# A minibinder on the strands and loops of a Streptomyces restriction endonuclease

The binder covered a patch of strands and loops on a restriction endonuclease from Streptomyces, where exposed valines and a tyrosine lay among charged side chains. It was a 70-residue minibinder that presented three strands to this surface. Nothing was made or assayed, so every structure and binding effect here is a prediction.

Target sequence: MVLLGTAAIGGLRWHREVARRRGGRYSAAELSRLDDRGLTVAATRMLRRDGWHVVDVGEPGRPRLYASRQGRQLDVGFRPVDSADEGGSGFAPLREVGRPGPDGLLRVVVHRGDFSRADVLWASRQGGVLLDGNQLGRWAAGSRLDELGL

Starting binder: GLFRSVEFFERDGRRYIWFSSYLVLPGPDGEPKAIKWSARVDANDPEAIARAEAEMDRFEAEARRLLAAQ

Folding the sequences together gives this model.
């Protein structure tokens, strides 16, 4: 039956798409539809794809990941996918008052959009890495995090 | 390892500070596990800021004792 064949093909395609995302590969369209939790999950999968051990150290409403690999440590934060709350109307730049942890810790901030000038200056002073929408798209497509400026 | 962060943000015209700290330790199955503490305070409330800083310092002191016991 044509309908049964169509359903089987659709089911196989769906399984392949799920497996691809579980393996840490996302299209630009898929990234654009993620909410904050979905972006956290995607970043976890992409980090694991790149060989990092990942621990969720976040809170509700403030996603955060710790990642480690071969003696390197990352603290991964996120700008909200809907910038109206944090970056929509004002300059609520990333700021850090205090110290990162031990040697080798690197602060990484992920955003689907662009970072403000204040964010860029903060990253420059702190040695942090900002992954904007273009870099996130490349990472999601399969570029390793190391290749993106880590 | 022990990590801290302090982040400023604005929402609805109010300025906030988000304090956080965490310690990552080996878990029972060898997978890393975290203990963590965080607080969000009004940036214009110096007493709340001082309390959050003191609580963060206490958390970090306890975390350092746990590391030393490893």
């Amino acid at each position: 039956m044509v309908l049964l064949g169509t359903a089987a093909i659709g089911g196989l395609r769906w399984h392949r798409e799920v497996a691809r995302r579980r393996g840490g590969r996302y299209s630009a369209a898929e990234l654009s539809r993620l909410d904050d939790r979905g972006l956290t999950v995607a970043a976890t999968r992409m980090l694991r794809r790149d060989g990092w051990h990942v621990v969720d150290v976040g809170e509700p409403g403030r996603p955060r990941l710790y990642a480690s690999r071969q003696g390197r440590q990352l603290d991964v934060g996120f700008r909200p996918v809907d910038s109206a709350d944090e970056g929509g109307s004002g300059f609520a730049p990333l700021r850090e008052v205090g110290r990162p942890g031990p040697d080798g810790l690197l602060r990484v901030v992920v955003h689907r959009g662009d970072f403000s000038r204040a964010d860029v200056l903060w990253a420059s002073r702190q040695g942090g890495v900002l992954l904007d929408g273009n870099q996130l798209g490349r990472w999601a497509a399969g570029s390793r995090l190391d290749e993106l400026g880590l | 390892g022990l990590f801290r962060s302090v982040e400023f943000f604005e929402r609805d015209g109010r300025r906030y500070i988000w304090f956080s700290s965490y310690l990552v330790l080996p878990g029972p199955d060898g997978e890393p596990k975290a203990i963590k503490w965080s607080a969000r305070v009004d940036a214009n409330d110096p007493e709340a800021i001082a309390r959050a800083e003191a609580e963060m310092d206490r958390f970090e002191a306890e975390a350092r004792r746990l590391l030393a016991a490893q």

Each mutant was built on the running best and compared with it. Residues belong to the binder unless marked as the target's.

## The third strand and the target's glutamate

Mutant 1 combined S38A and R64A. S38, on the third strand, had hydrogen-bonded to target E59 and rested against it, while the binder's R64, in the helix, had no lasting contact. The mutant was superior by the score and became the running best. A38 still lay against target E59, which gained a salt bridge from K36. Removing the hydroxyl may have freed the glutamate for the lysine, though neither swap was tried alone.

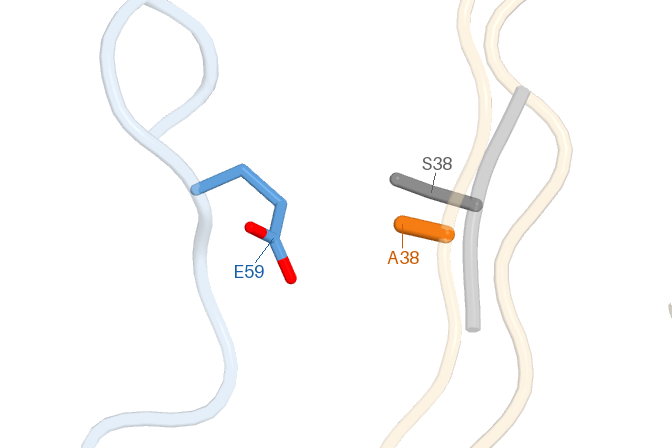
S38A beside target E59, with the old side chain gray, the new one orange and target residues blue. Dashes in these pictures mark polar contacts in a single prediction; the description keeps to bonds found in a majority of the models.

## The first and second strands

Mutant 2 carried F3M and E7R on the first strand. F3 had touched target Y66, P102 and L105, and E7 had formed salt bridges with target R62 and R64. Predicted binding was far worse. The binder shifted, M3 met target D75 and L105, and R7 sat near target R64. Trading attraction for repulsion probably accounted for some of the loss.

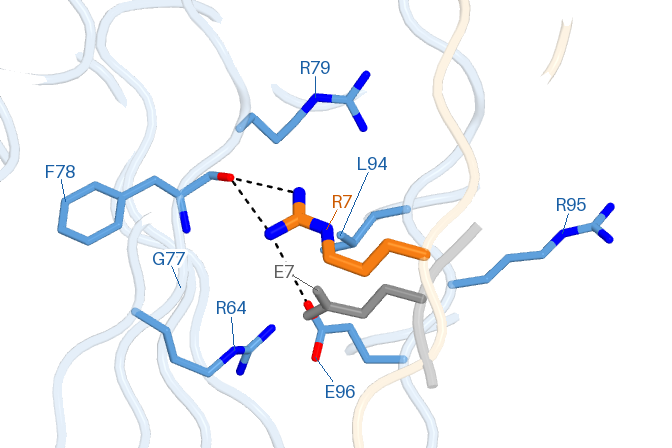
E7R with target R64, R79, L94 and E96.

Mutant 3 introduced Y22I, N44D and L67E. Y22, on the second strand, had leaned on target V57 and Y66 and hydrogen-bonded to target D75. N44 in a loop and L67 in the helix had no regular contact. This design was predicted to bind better, and all three swaps passed into the running best.

The binder settled into a new position, with I22 between target V57 and L94. F3 reached target R95, S5 reached target L94 and E7 reached target A92. S5 gave up its hydrogen bond to target R62, and E7 its salt bridge to target R64. In this pose the backbones of L2 and R4 paired with target V97 and R95, as neighboring strands do in a sheet. A compact, nonpolar isoleucine may have let the target's loop lie closer, but the other two swaps could also have contributed.

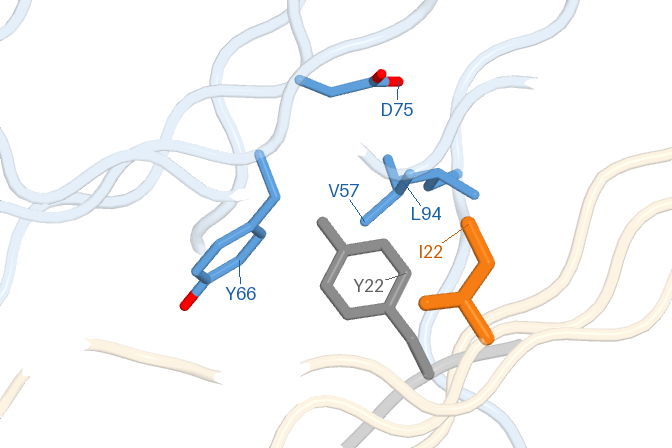
Y22I among target V57, Y66, D75 and L94.

Mutant 4 paired F3W with R4V. F3 now lay against target L94, R95, E96 and L105, while R4 made its backbone bond to target R95 and touched target V97. By the score, the mutant was greatly inferior. In a shifted pose, W3 met target Y66, G101, P102 and L105 and hydrogen-bonded to target D75. V4 still touched target V97, but both backbone pairings disappeared. The larger ring may not have fitted where phenylalanine had.

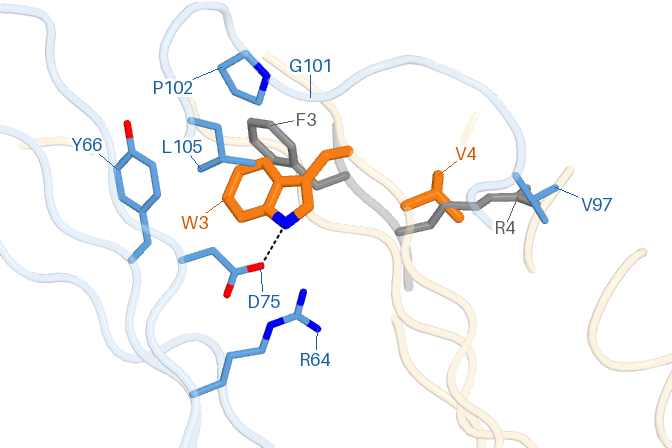
F3W and R4V with target Y66, D75, V97, P102 and L105.

## Charged and aromatic contacts across the sheet

Mutant 5 brought together E7Q, E31R and K36R. E7 had bridged to target R62 and touched target G90 and A92, and E31 had hydrogen-bonded to target H53. K36 had lain on target V57, bonded to the backbone of target G58 and bridged to target E59. The result was much worse predicted binding. Q7 kept only target A92, R31 merely grazed target H53, and A38 lost target E59. R36 held target V57 and G58 but formed no salt bridge, despite its charge. Losing two ion pairs together was a likely cause.

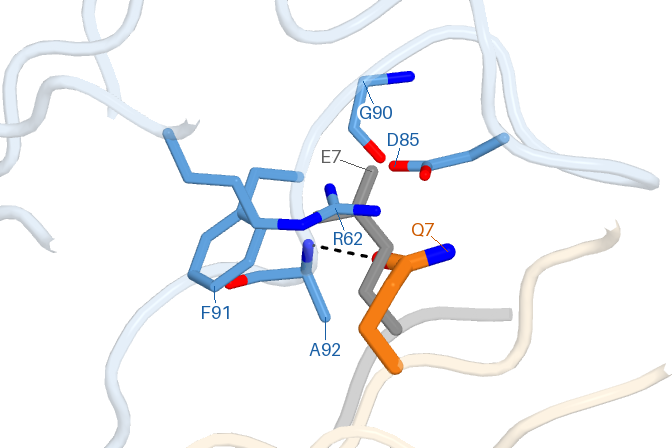
E7Q near target R62, G90 and A92.

The swaps in mutant 6 were F3M, S5R and F9K. F3 had nestled against target L94 and its neighbors, S5 had hydrogen-bonded to target R64 and touched target L94, and F9 had only brushed target R62. It proved far inferior by the score. The binder moved, losing both backbone pairings, and M3 turned toward target V57 and Y66. K9 had no persistent contact. R5 bridged to target D75 but pressed against target R64 and R107, which suggested a site too positive for another arginine.

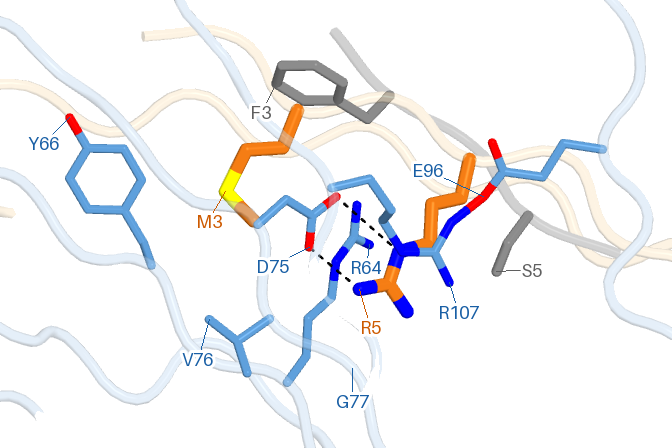
F3M and S5R with target R64, Y66, D75 and R107.

Mutant 7 carried R4E and W18S. R4 had contacted target R95 and V97, and W18, on the second strand, had covered target E59 and R62. The pair was predicted to bind far worse. E4 preserved both contacts, whereas S18 scarcely reached target R62. The missing ring, a broad surface for long side chains to rest on, was the more visible explanation, although the charge reversal might also have mattered.

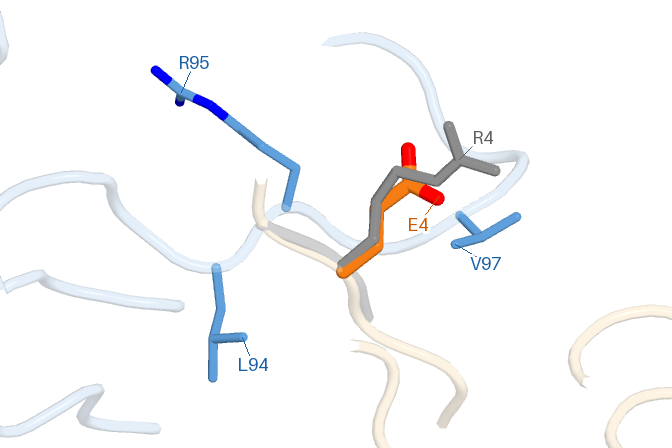
R4E alongside target L94, R95 and V97.

In mutant 8, E7W accompanied P32D. E7 had been paired with target R62, and P32, on the third strand, had sat on target H53, V55 and Y66. The score marked this mutant as markedly inferior. W7 touched only target F91, D32 only target V55, and K36 lost its salt bridge. Tryptophan could not replace an ion pair, and aspartate probably suited the largely nonpolar patch less well than proline.

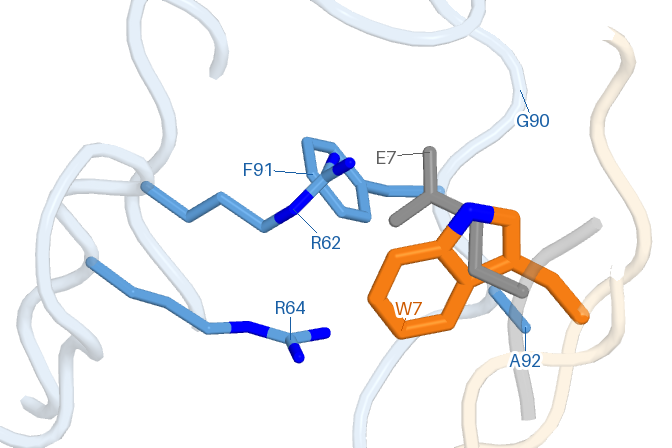
E7W with target R62, G90, F91 and A92.

## The third strand and its neighbors

Mutant 9 combined G1Y, P32S and K36M. G1 had just skimmed target E96, P32 had occupied the patch around target V55, and K36 had spanned target V57 to E59. Binding was predicted to be much worse. No reliable pose emerged, so contacts could not explain the drop. Methionine did, however, lack the amine behind the lysine's polar bonds.

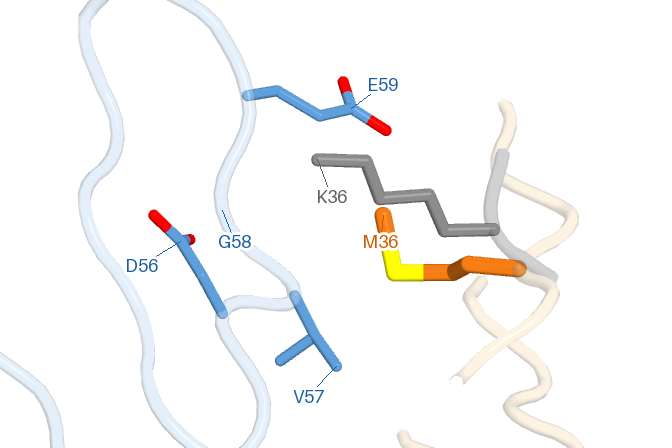
K36M and target D56, V57, G58 and E59.

Mutant 10 made the swaps E7Y, G30T and P32H. E7 had bridged to target R62, G30 had hardly touched target H53, and P32 had met target H53, V55 and Y66. It was inferior by a wide margin on the score. Y7 hydrogen-bonded to target R62, T30 bonded to target H53 through backbone, and E31 reached target R48. However, H32 missed target Y66, I22 lost target L94, and the salt bridges at positions 7 and 36 were gone. The new contacts apparently could not make up for those.

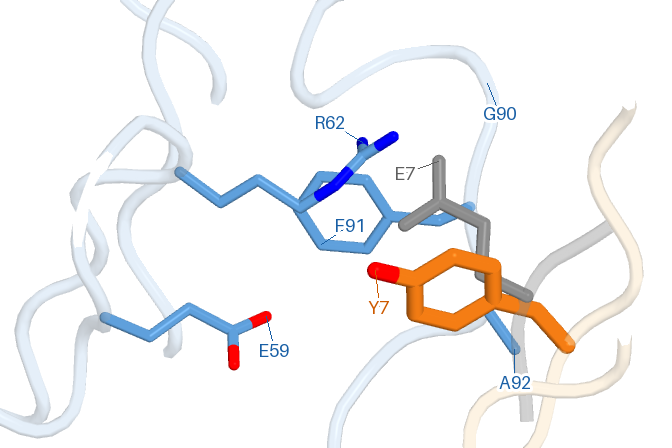
E7Y with target R62, F91 and A92.

Mutant 11 joined V24S and K36P. V24, on the second strand, had rested on target Y66, and K36 had gripped the loop at target G58. Predicted binding fell steeply, and the binder's placement was uncertain. Serine offered less nonpolar surface, and proline, lacking a backbone NH, may have disturbed the third strand.

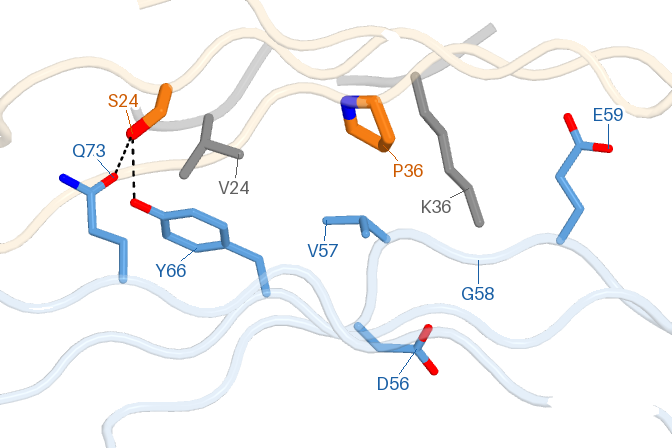
K36P and V24S with target V57, G58, E59 and Y66.

Mutant 12 carried W18Q and K36N, at two positions that had both contacted target E59. This too was predicted to bind far worse. Q18 made only glancing contact with that glutamate, N36 kept only target V57, and the binder's R40 came near the like-charged target R62. Smaller neutral amides seemed unable to supply either the ring's coverage or the lysine's charge.

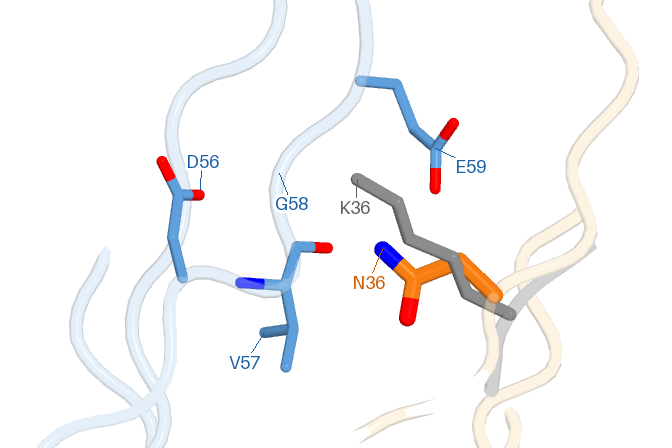
K36N beside target V57, G58 and E59.

Mutant 13 combined F3Y, K36P and A38S. F3 had lain by target L94 and L105, while K36 and A38 had shared target E59. By the score it was far inferior. Without a dependable pose the cause stayed open, though proline again removed the lysine's bonds.

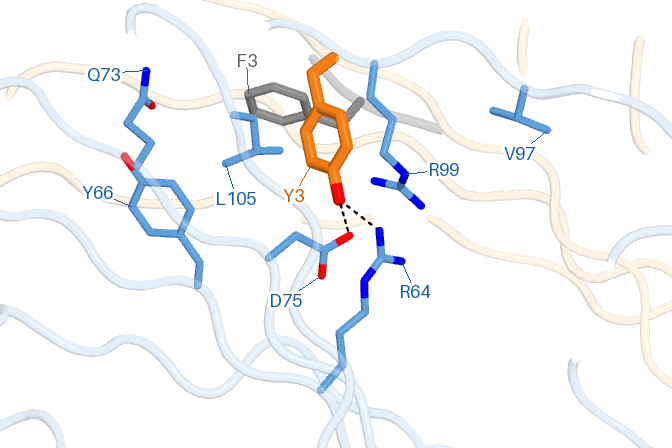
F3Y with target Y66, D75, V97 and L105.

## Both edges of the sheet and the helix

Mutant 14 introduced G1P, S5R and E60V. G1 and the helix residue E60 had lightly brushed target E96 and V97, respectively, and S5 had bonded to target R64. The prediction was for much worse binding. P1 grazed target Y66, Q73 and P102, V60 had no stable contact, and I22 lost target L94. R5 bridged to target D75 and E96 but again crowded target R64 and R107, and that repulsion may have outweighed the bridges.

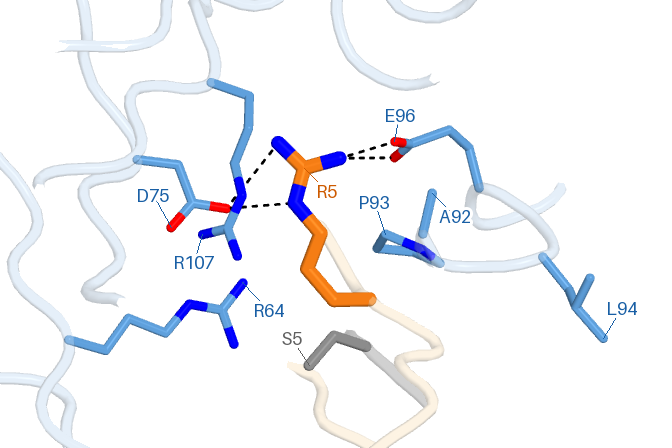
S5R among target R64, D75, E96 and R107.

Mutant 15 carried D12E, K36T and E60L. D12, in a loop, had no consistent contact, K36 had held target V57, G58 and E59, and E60 had skimmed target V97. It was inferior by the score, plainly but less severely. E12 and L60 left their contacts essentially unchanged. T36 kept target V57 and hydrogen-bonded to target E59, perhaps partly replacing the lost salt bridge and the bond to target G58.

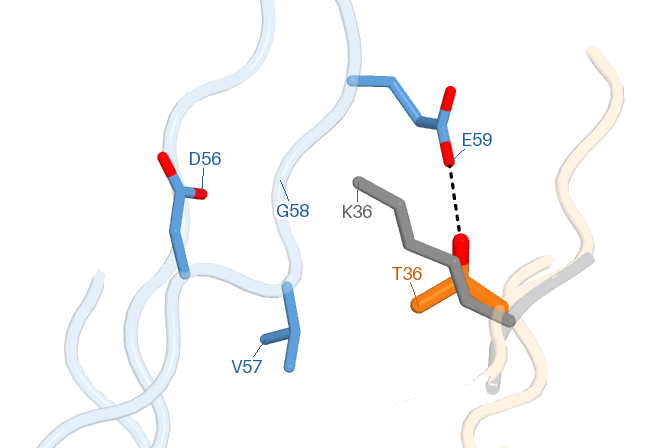
K36T with target V57, G58 and E59.

Mutant 16 combined F3Y, W18Y and K36F. F3 had touched target L94 and L105, W18 target E59 and R62, and K36 target V57 to E59. It was predicted to bind far worse, with no trustworthy pose to show why. Phenylalanine at position 36 could not have supplied the lysine's polar bonds.

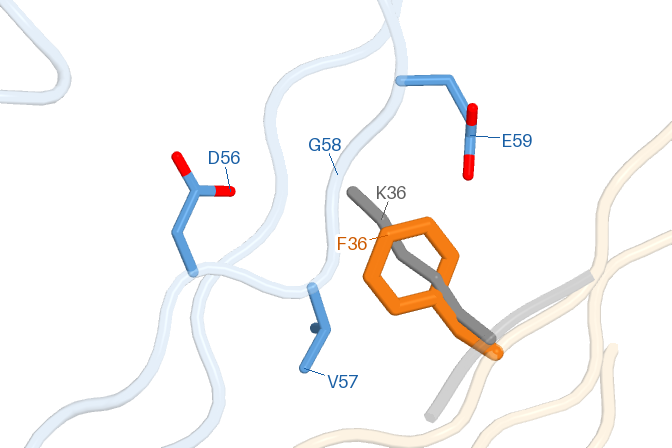
K36F, overlaid on the earlier design's pose, with target V57, G58 and E59.

## The whole interface

Mutant 3 was the best design overall, carrying Y22I, S38A, N44D, R64A and L67E. It was far superior to the start by the score, and its interface was modelled with confidence.

Final binder: GLFRSVEFFERDGRRYIWFSSILVLPGPDGEPKAIKWAARVDADDPEAIARAEAEMDRFEAEAARLEAAQ

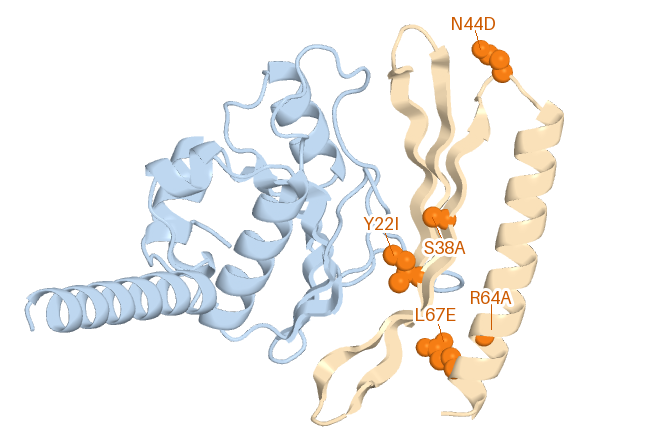
The final complex, with the target pale blue, the binder pale orange and side chains that differ from the start as orange spheres.

The predictions favored a first strand paired through the L2 and R4 backbones with target V97 and R95. Beside that pairing they favored phenylalanine at position 3, a small polar residue at 5 near target R64, and an acid at 7 for target R62. On the second strand, they favored tryptophan at 18 over target E59 and R62, and compact nonpolar residues at 22 and 24 against target V57, L94 and Y66. On the third, they favored E31 at target H53, P32 and A34 on target V55, and lysine at 36 reaching target G58 and E59, with a small alanine at 38.

They disfavored arginine at 5 or 7, smaller side chains at 18, and every replacement tried at 3, 7, 32 and 36. All swaps came in groups, so these preferences remained inferences about individual positions.